Student: The target is a GNAT family N-acetyltransferase from Actinomycetes.

Target sequence: MEITRIRKGSTEDIPVILGLLDGAVDWLVSQGRTRQWGTQHWSQRPRAAEVVHRLVKAGDPWIAEIDGFPAGTLTLSEGPGDYIAPLDEPERYIHLLAADHRFTGRGVGSALLAHAAEETRRAGFSLLRVDCYAGDDGKLVAYYERSGFTRTEAFTYGEDRWPGQVLARRV

Starting minibinder: EDFESDEEFFEWFVRKYGEDDEFFRFLLRQFMEEIGRNREDLRAFQRFIKNNENGYEYFLKFFLWFFF

This is the structural model for those sequences.
């Protein structure tokens, strides 16, 4: 079960994408062994569905699969969220990167990031960017660096000093 | 405009977004425990969410980062 296929998604894949987010919750529940959980997943929350719908509709979603089972996703768009300054250079930007924890160690996240770089080049762009949390000694930043991204200028999310890092990959 | 306690932020968040159930409370508490290893980061998160009209979307984004 080590074959990974990455396919173009659409708004019709929003239930699949929400299901991937549910998988992260299922993993957390299994770790905590809670008895109070019902069937209330991300997929059953109107606010979460609205966020995913808006991001997917505004971009190009991609679905990674292992033997036909959804294993991860990301959405490529034209730029960052509201608090990050846009660039004059045309770019692709990663949003909504998620991977099913049940496939940990299968390289799903790395495959999605490599695919995003290939699609960025194929679509005629030279620049692919992403932003992430920059705390915890830069652990997530290092993950992106291992995938060929380079730090740009550090920043905080808003004036409240929530630490962030924008990373870029030339393709 | 800091919250007086983590619990005050927690209850404000669930009221603001109508997410008053055991499942959501578990998710938010797990996230706050993870970033709460750095108290300054947890306070910054609370202020950012309070001052941002898209707080729910950013919480979802940050949640996915920590459990990615």
């Amino acid at each position: 079960m080590e074959i990974t296929r990455i396919r173009k998604g659409s708004t019709e894949d929003i239930p699949v994408i929400l299901g991937l987010l549910d998988g992260a919750v299922d993993w957390l529940v299994s770790q905590g062994r809670t008895r109070q959980w019902g069937t209330q997943h991300w997929s059953q929350r109107p606010r979460a569905a609205e966020v995913v719908h808006r991001l997917v509709k505004a971009g190009d979603p991609w679905i990674a699969e292992i033997d036909g089972f959804p294993a991860g996703t990301l959405t490529l768009s034209e730029g960052p969220g509201d608090y990050i300054a846009p660039l004059d250079e045309p770019e692709r930007y990663i949003h909504l990167l998620a991977a099913d924890h049940r496939f940990t160690g299968r390289g799903v996240g790395s495959a999605l990031l490599a695919h995003a770089a290939e699609e960025t080049r194929r679509a005629g762009f030279s620049l692919l960017r992403v932003d992430c949390y920059a705390g915890d000694d830069g652990k997530l930043v290092a993950y992106y660096e291992r995938s060929g991204f380079t730090r740009t200028e550090a920043f905080t999310y808003g004036e409240d000093r929530w630490p962030g890092q924008v990373l870029a990959r030339r393709v | 405009e800091d919250f007086e306690s983590d619990e005050e932020f927690f209850e404000w968040f669930v009221r603001k977004y109508g997410e008053d159930d055991e499942f959501f409370r578990f998710l938010l508490r797990q996230f706050m425990e993870e970033i709460g290893r750095n108290r300054e980061d947890l306070r910054a998160f609370q202020r950012f969410i309070k001052n941002n009209e898209n707080g729910y979307e950013y919480f979802l984004k940050f949640f996915l980062w920590f459990f990615f």

Tutor: The structures here are computed, so every effect on binding is a prediction rather than a measurement.

Student: What happens with glutamine in place of Trp65, in the binder's fourth helix?

Tutor: That candidate is predicted to bind more tightly and becomes the working design. Tryptophan lies against the target's Cys132, Tyr133, Leu140 and Tyr157. Glutamine keeps the contacts with Cys132 and Leu140 and adds hydrogen bonds to the backbone of the target's Asp131 and Tyr133. Its amide probably satisfies polar groups on that strand which the large ring leaves unpaired.

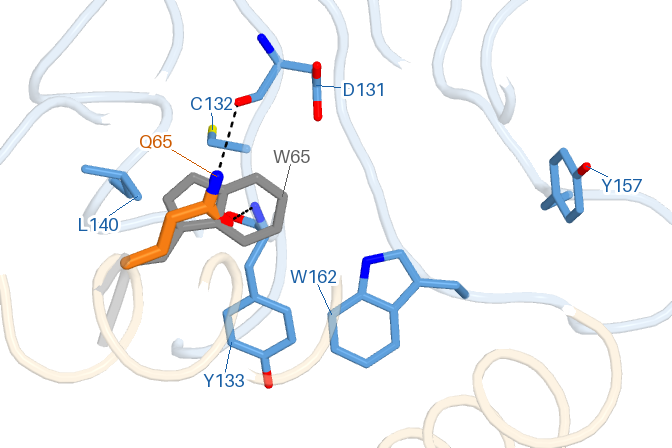
Glutamine (orange) in place of Trp65 (gray), with target residues in blue, including Asp131, Cys132 and Tyr133. Each close-up shows one of several predicted models, with close polar atoms joined by dashes; the text follows the consensus of the predictions, so the two can differ.

Student: And tryptophan in place of Phe68, the binder's last residue?

Tutor: The score is about level, so phenylalanine stays. Both rings touch the target's Leu97, Ala98, Leu140 and Tyr143, and tryptophan also reaches Ala99 and Gly109. There seems to be room for a larger ring, but no reward for it.

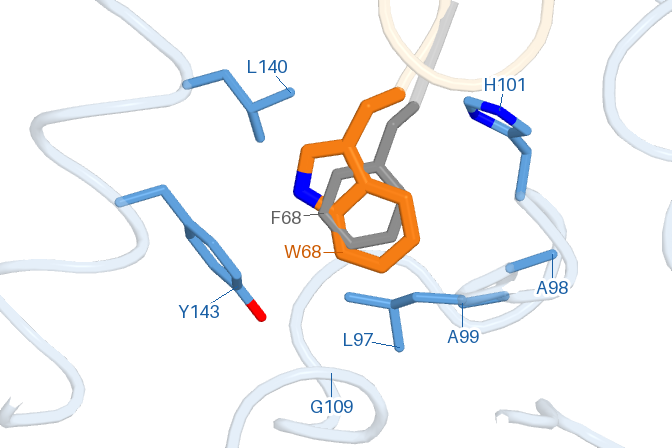
Tryptophan in place of Phe68, near the target's Leu97, Ala98, Ala99 and Tyr143.

Student: How about histidine in place of Lys16, with methionine in place of Gln65?

Tutor: The pair is a predicted loss and is dropped. Lys16, in the first helix, only grazes the target's Arg47, and histidine makes no lasting contact. Methionine still touches the target's Cys132 but gives up Leu140 and both backbone hydrogen bonds. The missing amide is the likelier cause, though the substitutions come together.

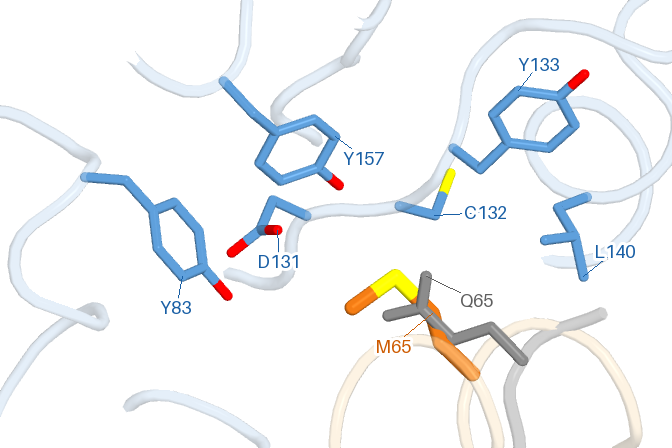
Methionine in place of Gln65, beside the target's Asp131, Cys132 and Tyr133.

Student: What about aspartate in place of Tyr17 and alanine in place of Tyr58?

Tutor: This candidate is inferior by the score. In the first helix, aspartate keeps the backbone hydrogen bond to the target's Arg47 and trades ring contact for a salt bridge. In the fourth, alanine loses tyrosine's contact with the target's Tyr83. Either lost ring could be responsible, and an exposed salt bridge may offer little compensation because water competes for both charges.

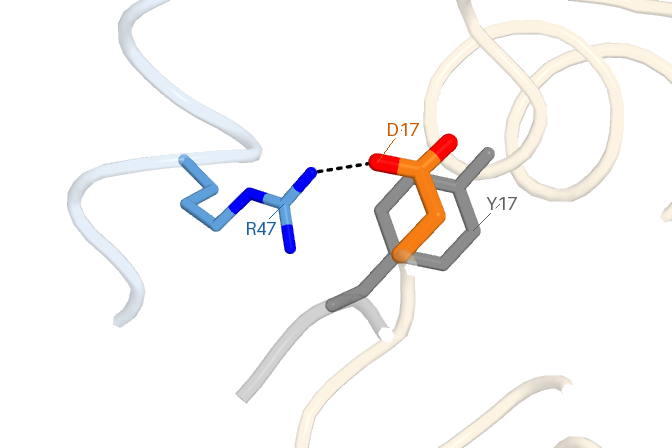
Aspartate in place of Tyr17, next to the target's Arg47.

Student: Suppose we have serine in place of Phe68.

Tutor: Predicted binding hardly changes, and the working design stands. Serine keeps the contact with the target's Ala98, loses Leu97, Leu140 and Tyr143, and hydrogen-bonds to the backbone of Ala99. That bond may offset the lost nonpolar surface. In any case, a ring appears optional here.

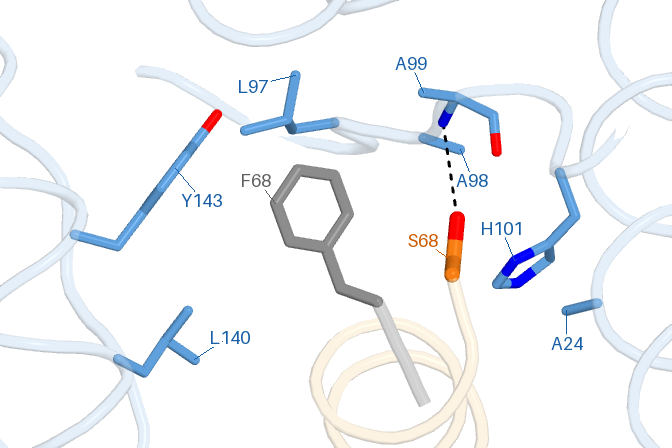
Serine in place of Phe68, near the target's Ala98 and Ala99.

Student: And serine in place of Ile35, in the second helix?

Tutor: It scores about the same and is not kept. Isoleucine rests against the target's Trp162, whereas serine just brushes Tyr133. The binder's Asp41 also loses its hydrogen bond to that tyrosine. Neither interaction looks essential.

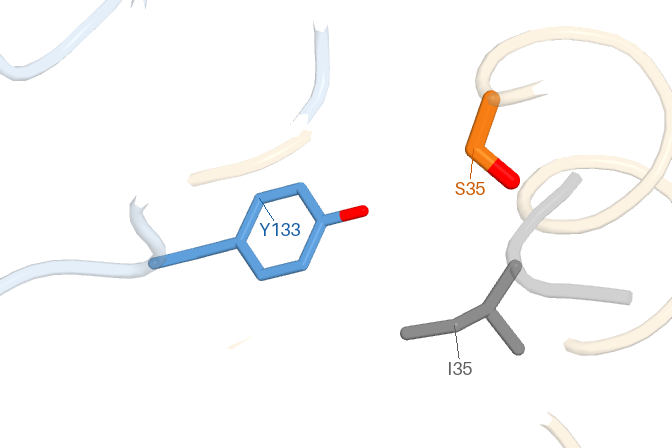
Serine in place of Ile35 near the target's Tyr133, with the old binder overlaid on the new pose.

Student: What does glutamine in place of the binder's Arg47 do?

Tutor: There is no clear predicted gain or loss, so arginine remains. From the third helix, it touches the target's Asp160 and hydrogen-bonds to its backbone. Glutamine keeps the touch without the bond, suggesting that neither the bond nor the positive charge contributes much.

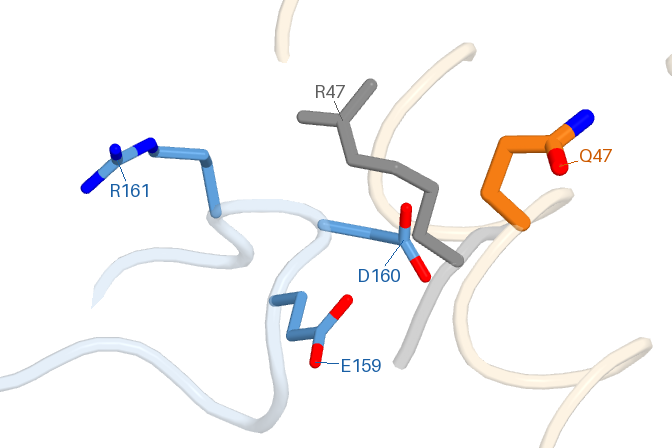
Glutamine in place of the binder's Arg47, by the target's Glu159, Asp160 and Arg161.

Student: And lysine in place of Glu4?

Tutor: Again the score is essentially unchanged, and glutamate stays. Neither side chain makes lasting contact with the target from this loop, which probably explains why reversing the charge matters so little.

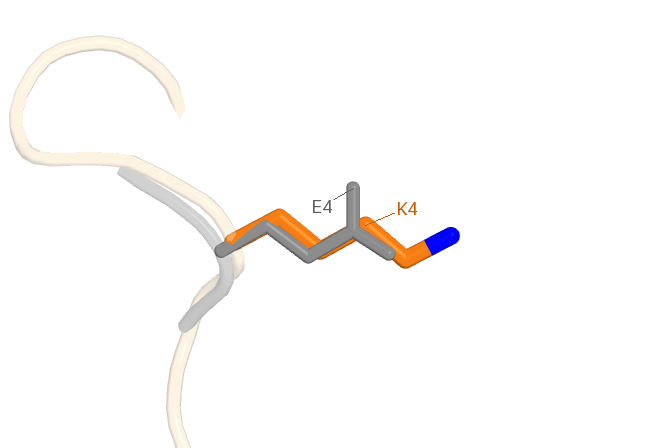
Lysine in place of Glu4, with no target residue close enough to show.

Student: What of leucine in place of Phe23, plus methionine in place of Phe48?

Tutor: The candidate ties with the working design and is set aside. In the second helix, Phe23 meets the target's Val25, Trp37, Gln40, His41 and Arg45, of which leucine retains Val25 and Gln40. In the third, methionine keeps Phe48's contacts with the target's Tyr157, Asp160 and Trp162 but loses Tyr83. Nonpolar side chains without rings seem adequate, at least in combination.

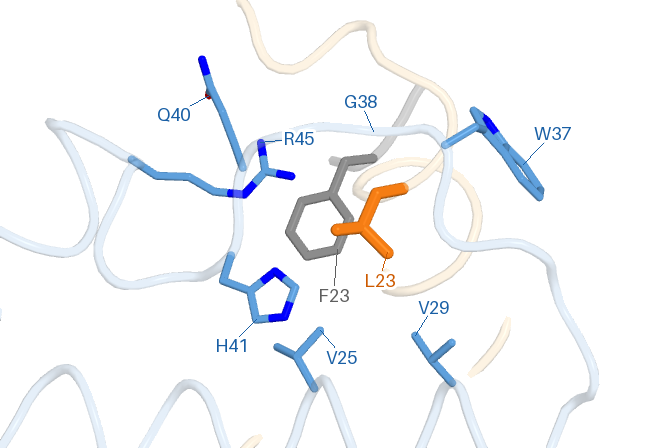
Leucine in place of Phe23, near the target's Val25, Trp37 and Gln40.

Student: How does glycine in place of Gln30 fare with methionine in place of Phe68?

Tutor: That combination is predicted to bind more weakly and is discarded. Gln30 has no lasting target contact, and glycine only skims the target's Arg33. Methionine keeps the target's Leu97, Leu140 and Tyr143 but loses Ala98. Since position 68 accepts both serine and tryptophan, glycine may be loosening the second helix, but nothing isolates that effect.

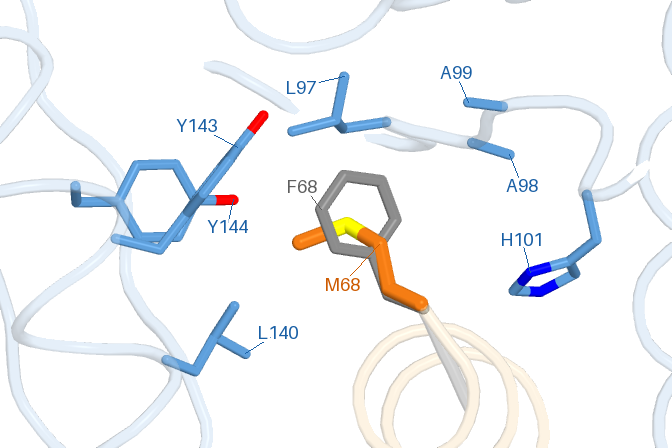
Methionine in place of Phe68, among the target's Leu97, Leu140 and Tyr143.

Student: What about serine in place of Lys16, with leucine in place of Gln65?

Tutor: It is far inferior by the score, so both are dropped. Serine loses only a faint contact with the target's Arg47. Leucine forfeits glutamine's backbone hydrogen bonds and makes just glancing contact with the target's Leu97, Asp131, Leu140 and Tyr144. Along with tryptophan and methionine, this suggests that position 65 needs a well-placed polar tip, although Lys16 also changes in both the methionine and leucine candidates.

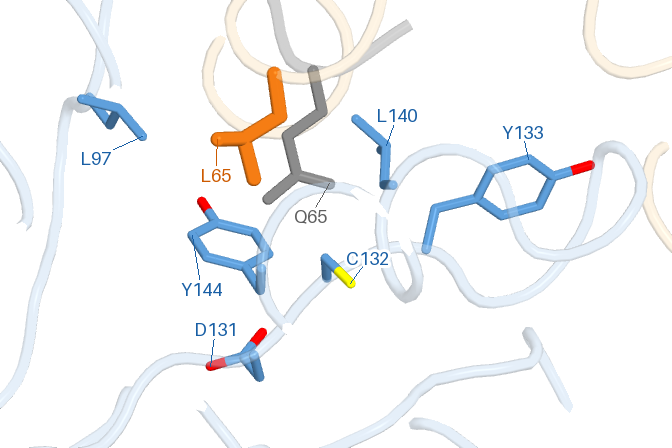
Leucine in place of Gln65, near the target's Leu97, Asp131 and Leu140.

Student: And isoleucine in place of Asp41, with valine in place of Phe68?

Tutor: These give a predicted loss and are not kept. In the third helix, isoleucine still touches the target's Tyr133 and Pro163 and adds Trp162, but cannot form aspartate's hydrogen bond to Tyr133. Valine touches the target's Ala24 and Ala98, losing Leu97, Leu140 and Tyr143. It offers neither a ring's reach nor serine's hydrogen bond, which may matter, but the blame cannot be divided.

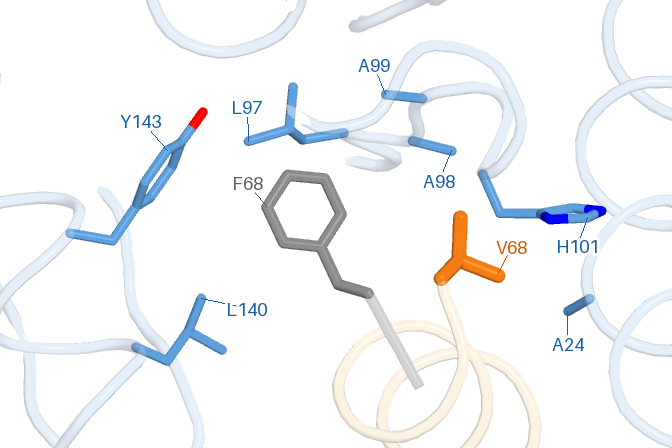
Valine in place of Phe68, near the target's Ala24 and Ala98.

Student: What happens with valine in place of Phe26?

Tutor: Predicted binding is much the same, and phenylalanine stays. The ring extends from the second helix to the target's Arg33, Thr34 and Trp37, while valine reaches only Thr34. The extra coverage apparently adds little.

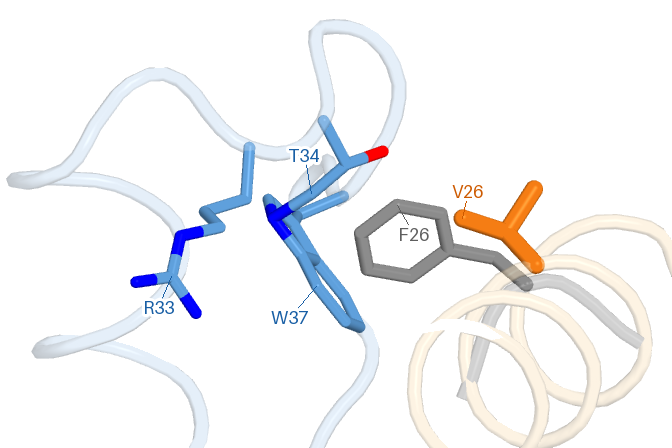
Valine in place of Phe26, by the target's Arg33, Thr34 and Trp37.

Student: And glycine in place of Phe23, together with valine in place of Leu64?

Tutor: This candidate is superior by the score and becomes the working design. Glycine gives up the ring's broad contacts and only brushes the target's Thr39, Gln40 and Arg45. In the fourth helix, valine touches the target's Leu21, as leucine does. Elsewhere, the binder's Phe26, Lys61 and Phe68 pick up the target's Leu28, Leu55 and Ala99, respectively, while its Ala44 and Leu60 lose the target's Trp162 and Val51. Less bulk may let the helices settle differently, but the contacts don't clearly explain the gain, and neither substitution can take sole credit.

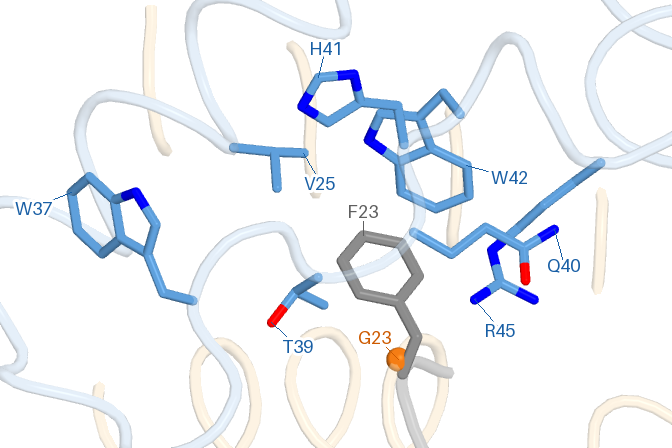
Glycine in place of Phe23, near the target's Thr39, Gln40 and Arg45.

Student: What about phenylalanine in place of Leu60 and tyrosine in place of Phe62?

Tutor: The score is about even, so neither is carried forward. Both sit in the fourth helix. Phenylalanine keeps leucine's contacts with the target's Trp42 and Ala48 and adds Leu21, Val51 and Val52. Tyrosine exchanges the target's Tyr83 for Tyr133 and hydrogen-bonds to Trp162, which both rings touch. More contacts need not mean tighter predicted binding.

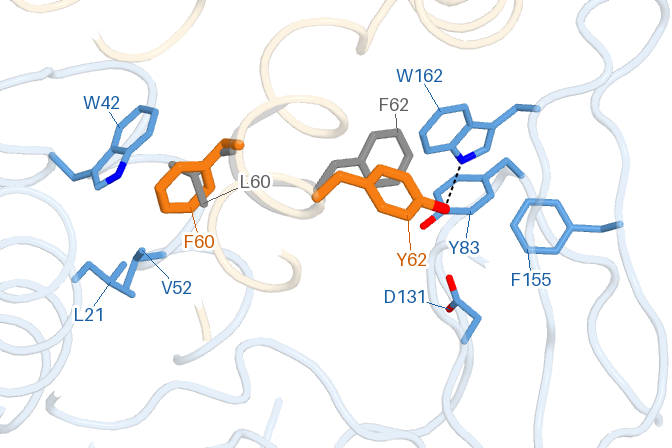
Phenylalanine in place of Leu60 and tyrosine in place of Phe62, with the target's Leu21, Trp42 and Trp162.

Student: And phenylalanine in place of Asp41, with leucine in place of Tyr58?

Tutor: The pair is predicted to be neutral, and the working design holds. Phenylalanine loses the target's Tyr133, hydrogen bond included, but touches Gly135 and Pro163. Leucine loses tyrosine's hydrogen bond to the target's Asp82 yet, unlike the earlier alanine, still reaches Tyr83. Nonpolar contact may therefore matter more than the hydroxyl at position 58.

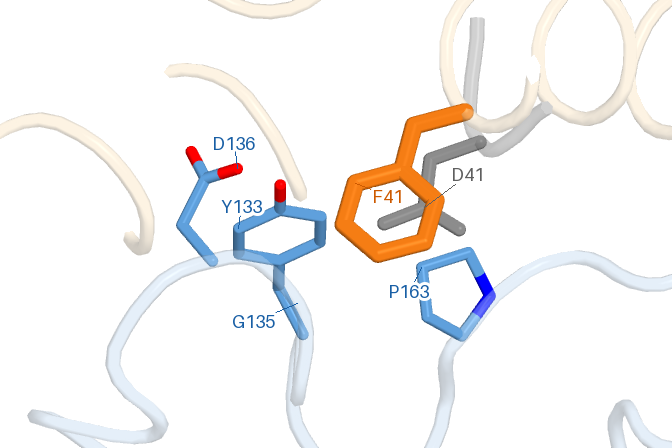
Phenylalanine in place of Asp41, near the target's Tyr133, Gly135 and Pro163.

Student: How about serine in place of Gly23 and arginine in place of Tyr56?

Tutor: That is a large predicted loss, and both are dropped. Serine touches the target's Thr39 and Gln40, hydrogen-bonding to the latter's backbone. In the fourth helix, Tyr56 lies against the target's Arg47 and Ala48, and its replacement brings a positive charge close to that arginine. The binder's Tyr17 also loses its backbone hydrogen bond there. Repulsion is the likeliest explanation, though serine may contribute.

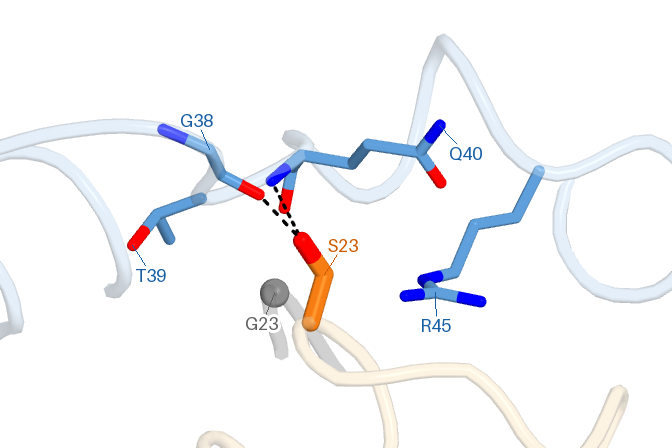
Serine in place of Gly23, beside the target's Thr39 and Gln40.

Student: What does aspartate in place of Leu27 do?

Tutor: It is predicted to bind far more weakly, so leucine stays. From the second helix, leucine nestles against the target's Val25 and Trp42. Aspartate loses both and forms a salt bridge with the target's Arg45. That bridge apparently cannot repay the cost of putting a charge beside a hydrophobic patch.

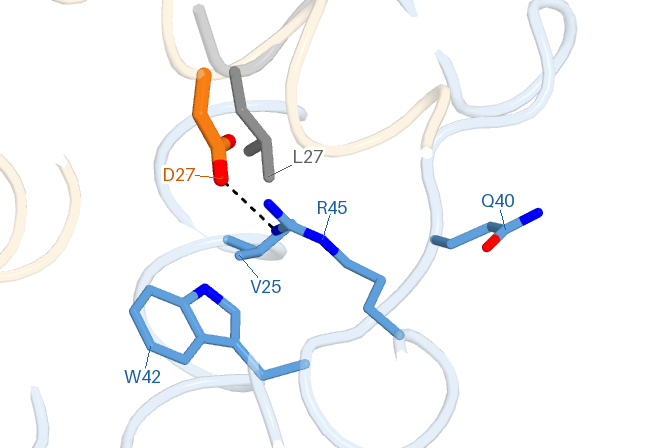
Aspartate in place of Leu27, among the target's Val25, Trp42 and Arg45.

Student: And aspartate in place of Glu1, with tyrosine in place of Phe62?

Tutor: The score shows no real difference, and neither is adopted. Position 1 makes no lasting target contact with either acid. Tyrosine again trades the target's Tyr83 for Tyr133 and hydrogen-bonds to Trp162, so either ring seems acceptable.

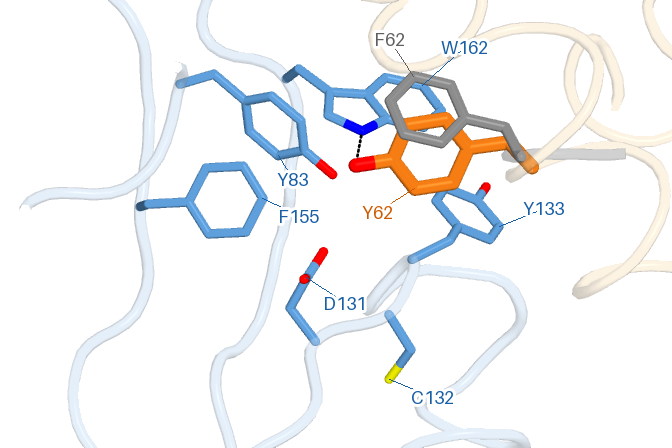
Tyrosine in place of Phe62, near the target's Tyr83, Tyr133 and Trp162.

Student: Which design is best overall?

Tutor: The one with glycine in place of Phe23, valine in place of Leu64 and glutamine in place of Trp65. It is far superior to the start by the score, and its interface is modeled with confidence.

Final sequence: EDFESDEEFFEWFVRKYGEDDEGFRFLLRQFMEEIGRNREDLRAFQRFIKNNENGYEYFLKFFVQFFF

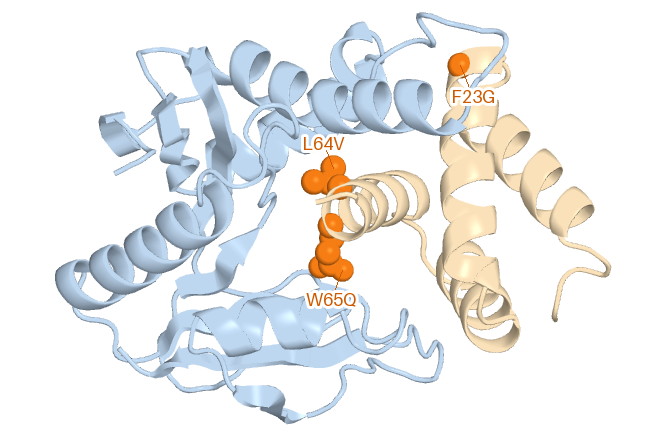
The final complex, with the target pale blue, the binder pale orange and the substituted side chains as orange spheres.

Student: So what does this target want from a binder?

Tutor: The predictions favor glutamine at binder position 65, hydrogen-bonding to the backbone of the target's Asp131 and Tyr133, and leucine at 27 against its Val25 and Trp42. They also favor glycine at 23 with valine at 64, as a pair.

Much of the remaining interface is nonpolar. The binder's Phe24, Phe59, Leu60 and Phe63 gather around the target's Trp42, and its Phe45, Phe48 and Phe62 around the target's Trp162, though several of these are never varied. The binder's Tyr17 and Tyr56 meet the target's Arg47, and position 58 seems to need enough length to reach the target's Tyr83. Binder positions 4, 26, 35, 47 and 68 each tolerate some change without a gain.

The predictions argue against aspartate at 27 and, less directly, against nonpolar side chains at 65 and a positive charge at 56. Extra bulk or a new salt bridge is no guarantee of a predicted gain.